Q: Which surface of the target does this nanobody cover? The target is an HTH luxR-type domain-containing protein from Cytophagales, possibly just one domain of it.

Target sequence: MEKSITNINHVLSPREHEVLRLISTGYKRDEIAHKMQISKLTYDGYRKNIRMKLGIKNQADWMKVLYQISIKS

Starting nanobody: QVQLQESGGGLEQAGDSLRLSCAASGLISSTLFAGWFRQAPGKEREFVAYINLLLDRTYYTNSVKGRFTISRDNAKNTVYLQMNSLKPEDTAVYYCARALNGRGATTPEGYAYWGQGTQVTVSS

Computed backbone of the complex, before any changes:
Amino acid sequence: MEKSITNINHVLSPREHEVLRLISTGYKRDEIAHKMQISKLTYDGYRKNIRMKLGIKNQADWMKVLYQISIKS
Amino acid sequence: QVQLQESGGGLEQAGDSLRLSCAASGLISSTLFAGWFRQAPGKEREFVAYINLLLDRTYYTNSVKGRFTISRDNAKNTVYLQMNSLKPEDTAVYYCARALNGRGATTPEGYAYWGQGTQVTVSS
């Protein structure tokens, strides 16, 4: 098991992990909110929590995380 | 349950260099951030540096920027603080710490696990 994937599994809640997975698959904000049966504002909250928990500061950080998730799925 | 042990502290002259080590054991895969803090006599524990173990991003308090470098050796589960151009005001007990996530990573309250500390003394 890669250390990076293990760290993500231990850091994010199940719902936060689902949000990250859907982003990595290519779904947009409205689509994710619909699929998870949550408001767009609730989705924004999950996205903010993911950034804070993983220490994401810019788009390059996002791309690193999303790439790692995509090659493991 | 994570256990942390610092080593490498000592007495140095101003301008010298020193490397601190922080060996980690236990459930270390549950911790995303590693940090160094320091506490001088009569002062509160203050942030020095952290490394984001997921993204390899580092961050430093202004007074050490350009002089200190935080790094890691994944094979040894060890995080380092390389301290160059030491100054008397760097004199403190240095603590390594691990955080579960990035919330409050520049504050002691954000860290769940702590080492016992190692003394660094810098004479003029």

A: It covers a patch where the target's N-terminal stretch, including Asn7, Ile8, His10 and Val11, meets a later region running from a helix end at Lys53 and Leu54, through a loop at Gly55, into the helix bearing Asp61 and Lys64. CDR1 lies mainly against the N-terminal side, CDR2 reaches toward Asp61, and CDR3 sits by Lys53. Numbering is sequential along each chain, with no antibody scheme. All structures and binding effects here are computed, so experiments could tell a different story.

Q: With the starting design as the incumbent, what does arginine 57 to lysine do in CDR2?

A: It is predicted to be neutral, and the incumbent stays. The binder's Arg57 forms a salt bridge with the target's Asp61 and leans against the target's Lys57. Lysine keeps the bridge and rests against Asp61 instead, while the binder's Leu55 loses touch with the target's Ile56. Either positive side chain appears able to serve this carboxylate.

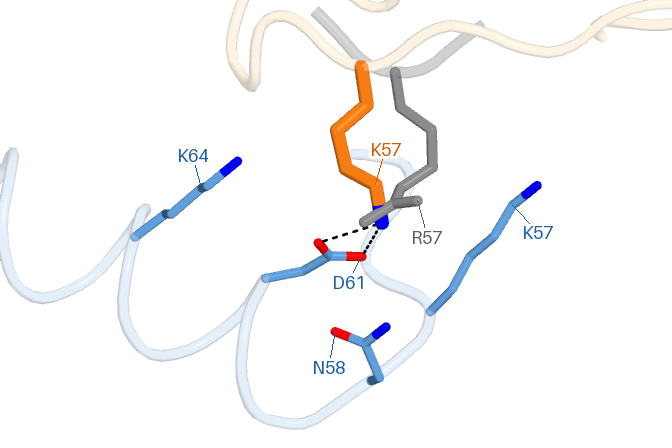
Arginine 57 to lysine near the target's Lys57, Asp61 and Lys64, with the old side chain gray, the new one orange and target residues blue. Throughout, dashed lines are the polar contacts of just the one model drawn; a bond that most other predictions lack is treated as absent in the text.

Q: What about leucine 32 to tyrosine together with phenylalanine 33 to methionine, in CDR1?

A: The pair is predicted to impair binding severely and is dropped. In the incumbent, Leu32 nestles against the target's Asn7, Val11 and Leu54, and Phe33 covers the target's Leu54 and Gly55. The variant has no reliable bound arrangement, so its contacts are unknown. Tyrosine may crowd this largely nonpolar spot, or methionine may be a poor substitute for a flat ring.

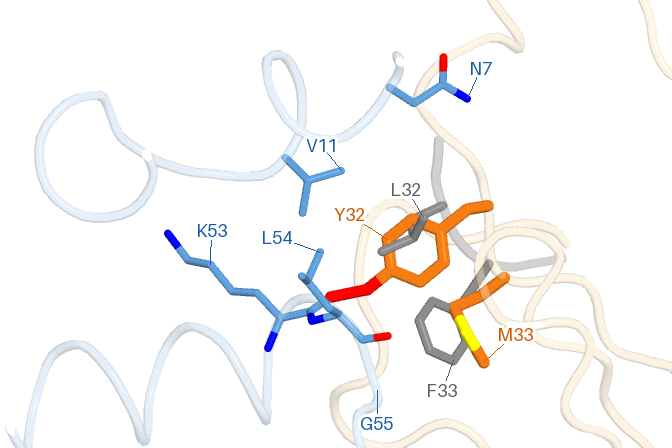
Leucine 32 to tyrosine and phenylalanine 33 to methionine, with the target's Asn7, Val11, Leu54 and Gly55.

Q: How does the binder's leucine 54 to phenylalanine fare, in CDR2?

A: Predicted binding is essentially unchanged, so leucine stays. It touches the target's Ile8 and Leu54, whereas the ring keeps Ile8 and reaches Val65 and Gln68 in place of the target's Leu54. This looks like an even exchange of one hydrophobic fit for another.

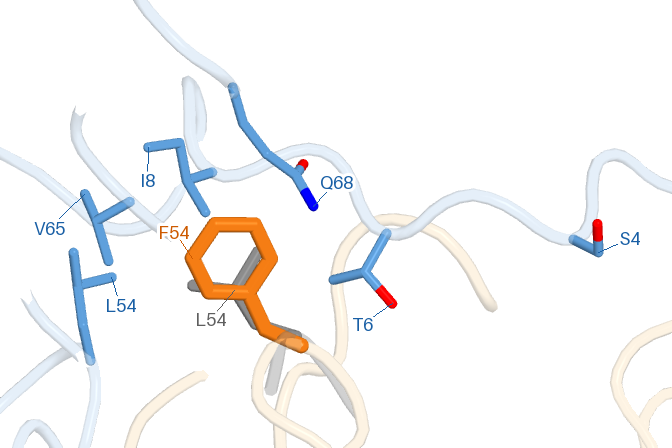
Leucine 54 to phenylalanine, with the target's Ile8, Leu54, Val65 and Gln68.

Q: And threonine 31 to isoleucine, in CDR1?

A: This mutation is predicted to be neutral and is not kept. Thr31 has no consistent contact with the target. Ile31 makes a backbone hydrogen bond to the target's Asn7, but its larger hydrophobic side chain finds no partner, which may be why nothing is gained.

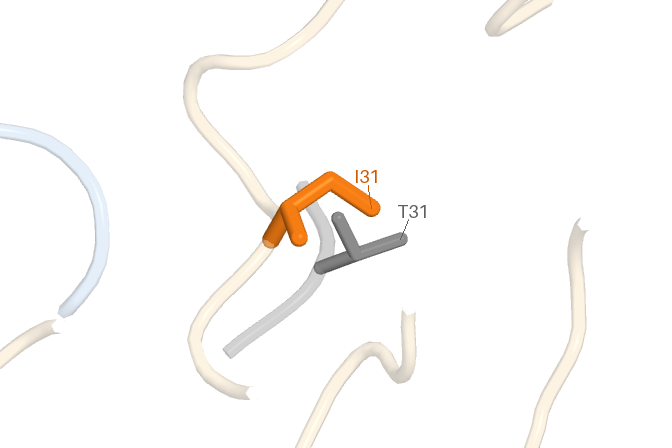
Threonine 31 to isoleucine, with no target residue near enough to be drawn.

Q: What happens with threonine 31 to glutamate plus asparagine 52 to leucine?

A: A strongly deleterious effect is predicted, and the incumbent stands. Thr31 has no steady partner, but Asn52 in CDR2 hydrogen bonds to the backbone of the target's Leu54, which a leucine side chain cannot do. Losing that bond is a plausible cause, though the new charge at position 31 could also matter. The variant cannot be placed on the target with any certainty.

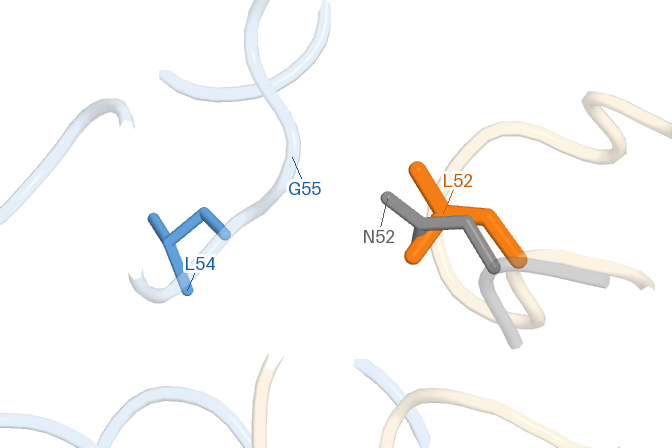
Asparagine 52 to leucine, with the target's Leu54 and Gly55.

Q: In CDR3, what comes of leucine 100 to tyrosine with glycine 102 to lysine?

A: Together they are predicted to impair binding, so neither is kept. Position 100 only grazes the target's Val11 with either side chain. Lys102 retains glycine's main-chain hydrogen bond with the target's Lys53 and adds contact with Gly55, and the binder's Leu55 gains a backbone hydrogen bond to Lys64. These contacts do not explain the setback. A positive charge near the target's Lys53, or the loss of glycine's flexibility, might contribute.

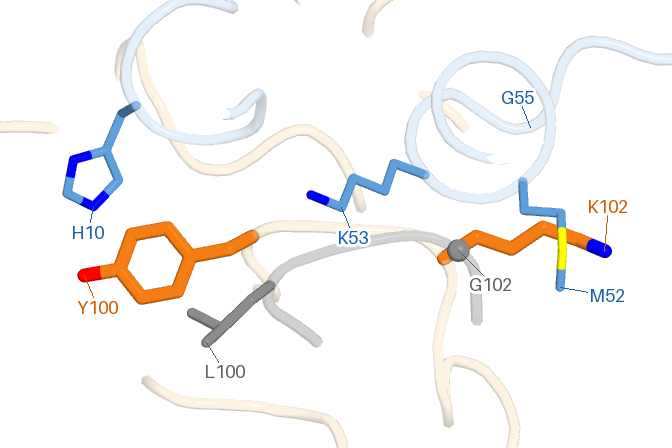
Glycine 102 to lysine and leucine 100 to tyrosine, with the target's His10, Met52, Lys53 and Gly55.

Q: Suppose arginine 57 to lysine is combined with asparagine 101 to threonine?

A: This variant is predicted to improve binding and becomes the incumbent, carrying both mutations forward. The binder's Lys57 again forms the salt bridge with the target's Asp61, and Thr101 in CDR3 lies against the target's Lys53 as asparagine does. Since lysine alone is predicted to be neutral, the gain presumably comes from threonine or from the pairing. The contacts offer no clear reason for it.

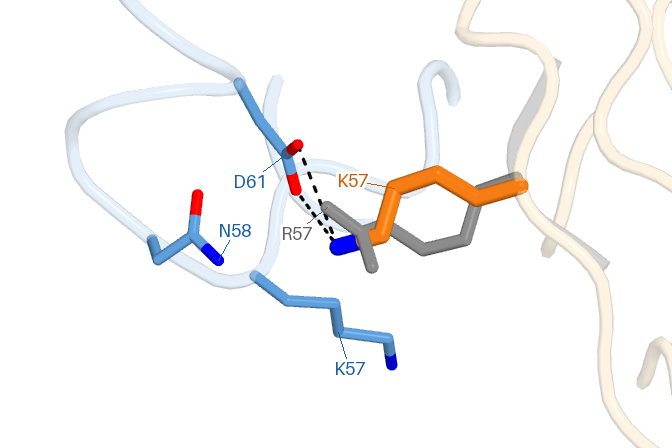
Arginine 57 to lysine, with the target's Lys57, Asn58 and Asp61.

Q: On that incumbent, what does leucine 55 to isoleucine do in CDR2?

A: The prediction is neutral, and leucine remains. Leu55 touches the target's Ile56, Asp61 and Lys64, with a backbone hydrogen bond to Lys64. Isoleucine keeps its side chain against Asp61 and Lys64 and picks up Val65, but gives up Ile56 and the hydrogen bond. The gains and losses seem to balance.

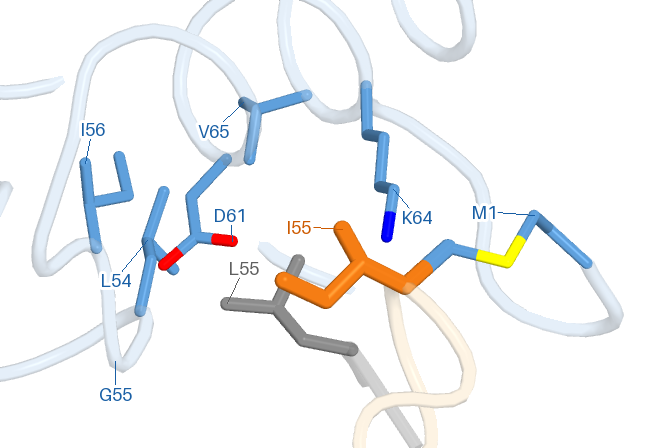
Leucine 55 to isoleucine, with the target's Ile56, Asp61, Lys64 and Val65.

Q: And leucine 100 to phenylalanine?

A: It makes no appreciable difference to predicted binding and is left out. Like leucine, the ring only brushes the target's Val11. This CDR3 position seems too peripheral for extra nonpolar surface to be useful.

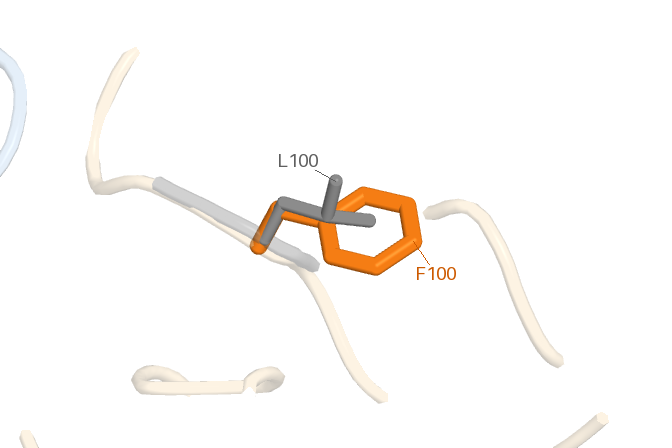
Leucine 100 to phenylalanine, with no target residue within drawing range.

Q: What is the effect of leucine 32 to arginine?

A: It is predicted to be highly deleterious, so the incumbent is unchanged. Leu32 sits against the target's Asn7 and Val11, and with arginine no dependable complex emerges. A long, charged side chain is probably hard to accommodate beside Val11, with the target's Lys53 also nearby. This mutation comes alone, so it shows that position 32 itself is sensitive.

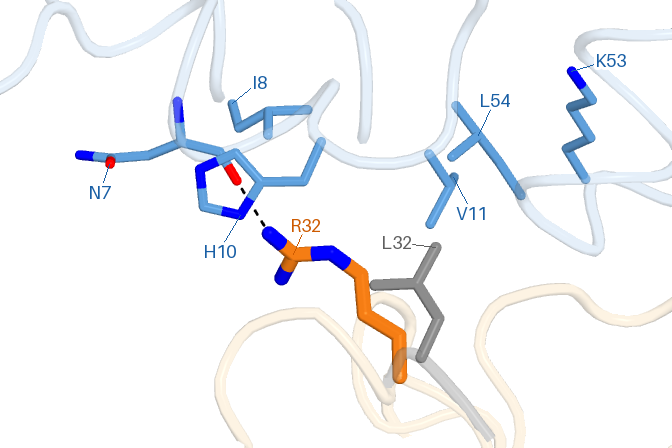
Leucine 32 to arginine, with the target's Asn7, Val11, Lys53 and Leu54.

Q: How about serine 29 to proline in CDR1 with arginine 103 to tyrosine in CDR3?

A: The combination is predicted to be neutral and is not adopted. In this incumbent, Ser29 only skims the target's Thr6 and Asn7, and proline has no lasting contact. Arg103 is in faint contact with the target's Met52, whereas tyrosine lies against Met52 and Lys53 and hydrogen bonds to Asn49. The binder's Ser30 also meets Asn7. The added contacts bring no net predicted gain, although one mutation could be masking the other.

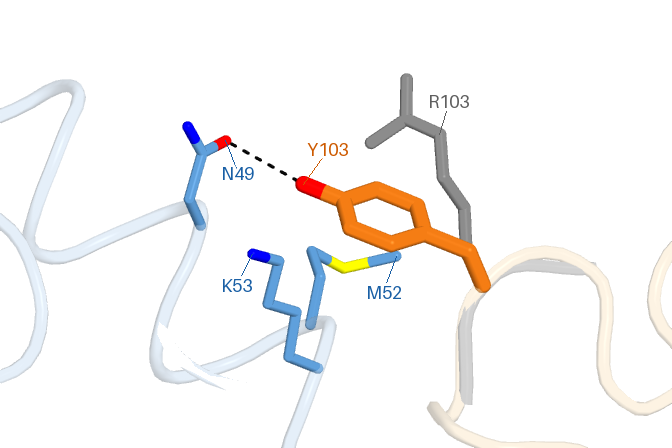
Arginine 103 to tyrosine, with the target's Asn49, Met52 and Lys53.

Q: What about leucine 55 to serine with threonine 101 to glutamine?

A: Predicted binding is badly impaired, and both are discarded. The incumbent's Leu55 fits against the target's Ile56, Asp61 and Lys64, and its Thr101 against Lys53, but the variant's position on the target is unresolved. Serine would remove most of the nonpolar bulk at position 55, and glutamine would put a longer polar chain at 101. Either could be responsible.

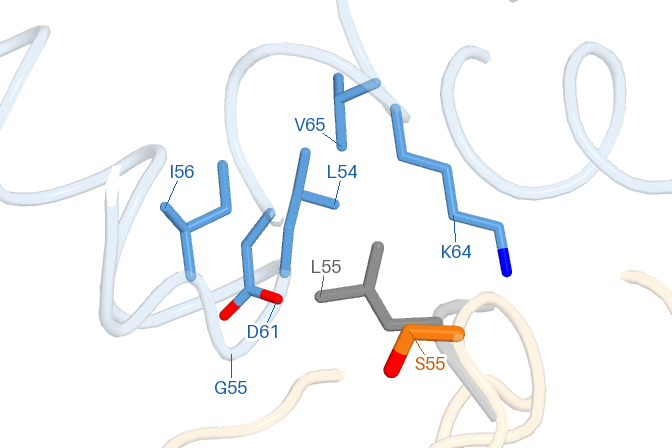
Leucine 55 to serine, with the variant laid onto the earlier design's pose beside the target's Ile56, Asp61, Lys64 and Val65.

Q: What follows from leucine 32 to valine together with alanine 105 to valine?

A: The pair is predicted to be beneficial, and this variant takes over as the incumbent. Where Leu32 touches the target's Asn7 and Val11, Val32 touches Val11 and the target's Leu54. Position 105 in CDR3 has no regular target contact before or after.

Nearby, the binder's Ile28 now meets the target's Ile5, Ser29 hydrogen bonds to His10, and Thr31 makes a backbone hydrogen bond to Thr6, while Phe33 loses the target's Leu54. A smaller hydrophobic residue at 32 may let CDR1 settle against the N-terminal stretch, which would also fit the results with tyrosine and arginine. An indirect contribution from Val105 cannot be excluded.

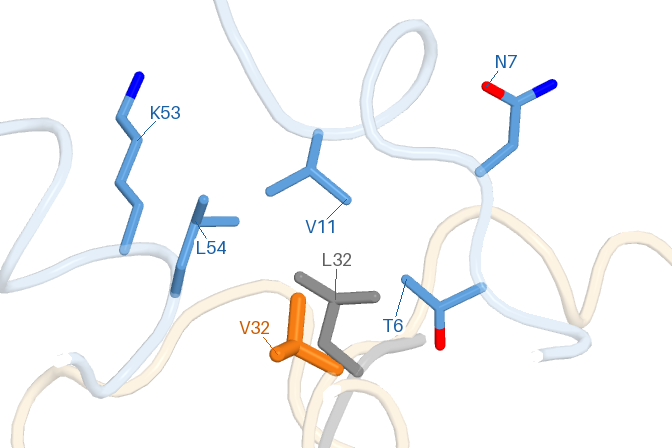
Leucine 32 to valine, with the target's Thr6, Asn7, Val11 and Leu54.

Q: What does the binder's leucine 54 to phenylalanine do in this background?

A: Here it is predicted to be deleterious, so leucine is retained. Leucine touches the target's Ile8 and Leu54 and has a backbone hydrogen bond to Gln68. Phenylalanine lacks that bond but spreads across the target's Thr6, Ile8, Leu54, Val65 and Gln68. The binder's framework Arg72 gains a salt bridge with the target's Glu2, while its Gly102 loses the main-chain bond with Lys53. A ring that the starting design tolerates may now shift the binder enough to cost it those hydrogen bonds.

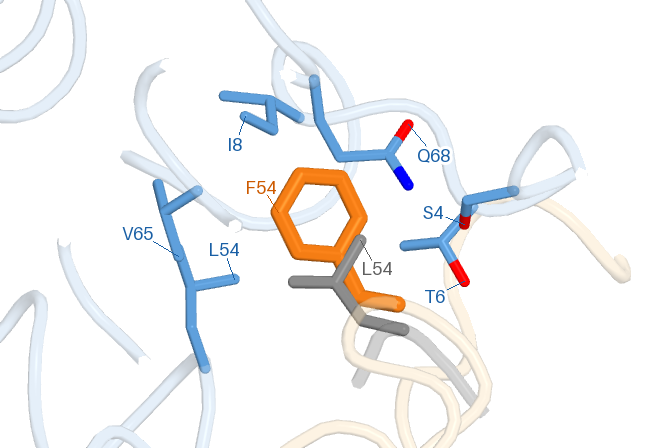
Leucine 54 to phenylalanine, with the target's Thr6, Ile8, Leu54, Val65 and Gln68.

Q: And leucine 55 to isoleucine in this background?

A: This time it is predicted to improve binding, and Ile55 joins the incumbent. As before, it exchanges the target's Ile56 for Val65 while keeping Asp61 and Lys64. The binder's neighboring Leu54 now also rests against Val65 and Gln68, though it loses its backbone hydrogen bond to Gln68. The two side chains may form a better joint fit along that helix. The earlier neutral prediction suggests that the benefit depends on the valines introduced since.

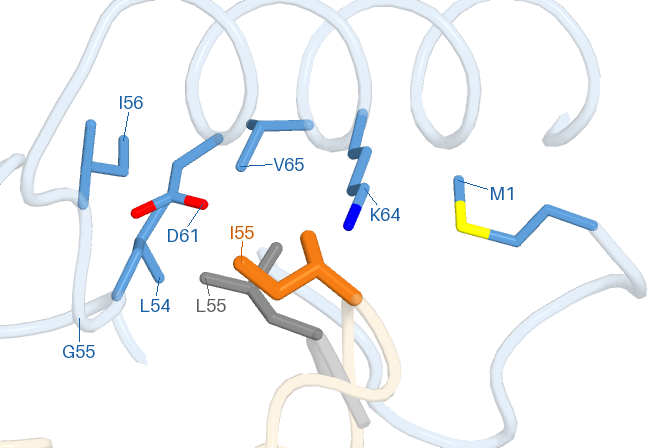
Leucine 55 to isoleucine, with the target's Ile56, Asp61, Lys64 and Val65.

Q: What do serine 29 to aspartate and leucine 53 to tyrosine do together?

A: They are predicted to impair binding greatly and are not carried forward. Ser29 has a main-chain hydrogen bond with the target's Asn7 and another bond to His10, while aspartate retains only a backbone bond to Asn7. Leu53 in CDR2 makes a backbone hydrogen bond to the target's Ser4, but tyrosine holds no stable contact.

The binder also loses the contacts of Ile28 with Ile5, Thr31 with Thr6 and its own Leu54 with Val65, although Val32 gains Asn7. The hold on the target's N-terminal stretch seems to loosen, but neither mutation can be singled out.

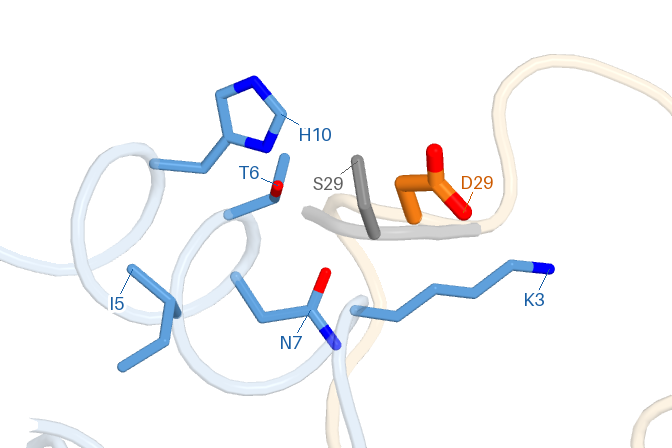
Serine 29 to aspartate, with the target's Ile5, Thr6, Asn7 and His10.

Q: Which design is best overall?

A: It is the incumbent carrying leucine 32 to valine, leucine 55 to isoleucine, arginine 57 to lysine, asparagine 101 to threonine and alanine 105 to valine. It is predicted to bind far better than the starting design, and its interface is modelled with confidence.

Final nanobody: QVQLQESGGGLEQAGDSLRLSCAASGLISSTVFAGWFRQAPGKEREFVAYINLLIDKTYYTNSVKGRFTISRDNAKNTVYLQMNSLKPEDTAVYYCARALTGRGVTTPEGYAYWGQGTQVTVSS

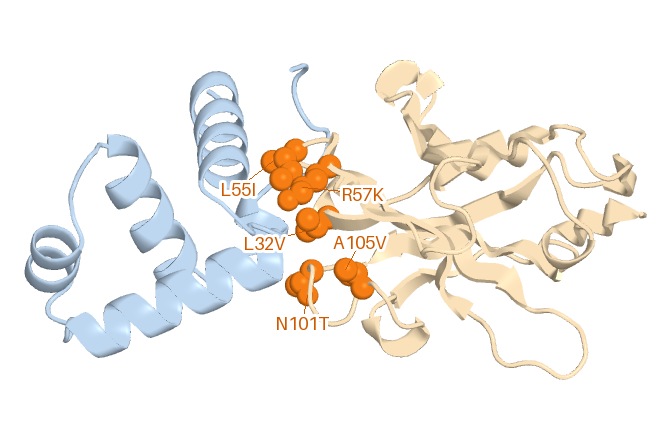
The whole final complex, with the target pale blue, the binder pale orange and the side chains that differ from the start as orange spheres.

Q: What does this target want from a binder?

A: The predictions favor compact hydrophobic side chains at the center: valine at binder position 32 against the target's Val11 and Leu54, and leucine at 54 with isoleucine at 55 across the target's Ile8, Lys64 and Val65. Position 57 suits a positive side chain facing Asp61, and threonine is favored at 101 beside Lys53.

Around these, the favored design keeps Phe33 over the target's Gly55, Asn52 bonded to the target's Leu54 backbone, and Gly102 bonded to the main chain of Met52 and Lys53. The binder's Ile28, Ser29, Thr31, Leu53 and framework Asn74 hold the N-terminal stretch, largely through hydrogen bonds.

The predictions argue against arginine at 32 and, once the other residues are in place, phenylalanine at 54. Aspartate at 29, glutamate at 31, tyrosine at 32, 53 or 100, methionine at 33, leucine at 52, serine at 55, glutamine at 101 and lysine at 102 are suspect, though each appears only in a pair. Extra nonpolar bulk at 31 or 100 offers no predicted gain, and fit appears to matter more than simply touching more of the target.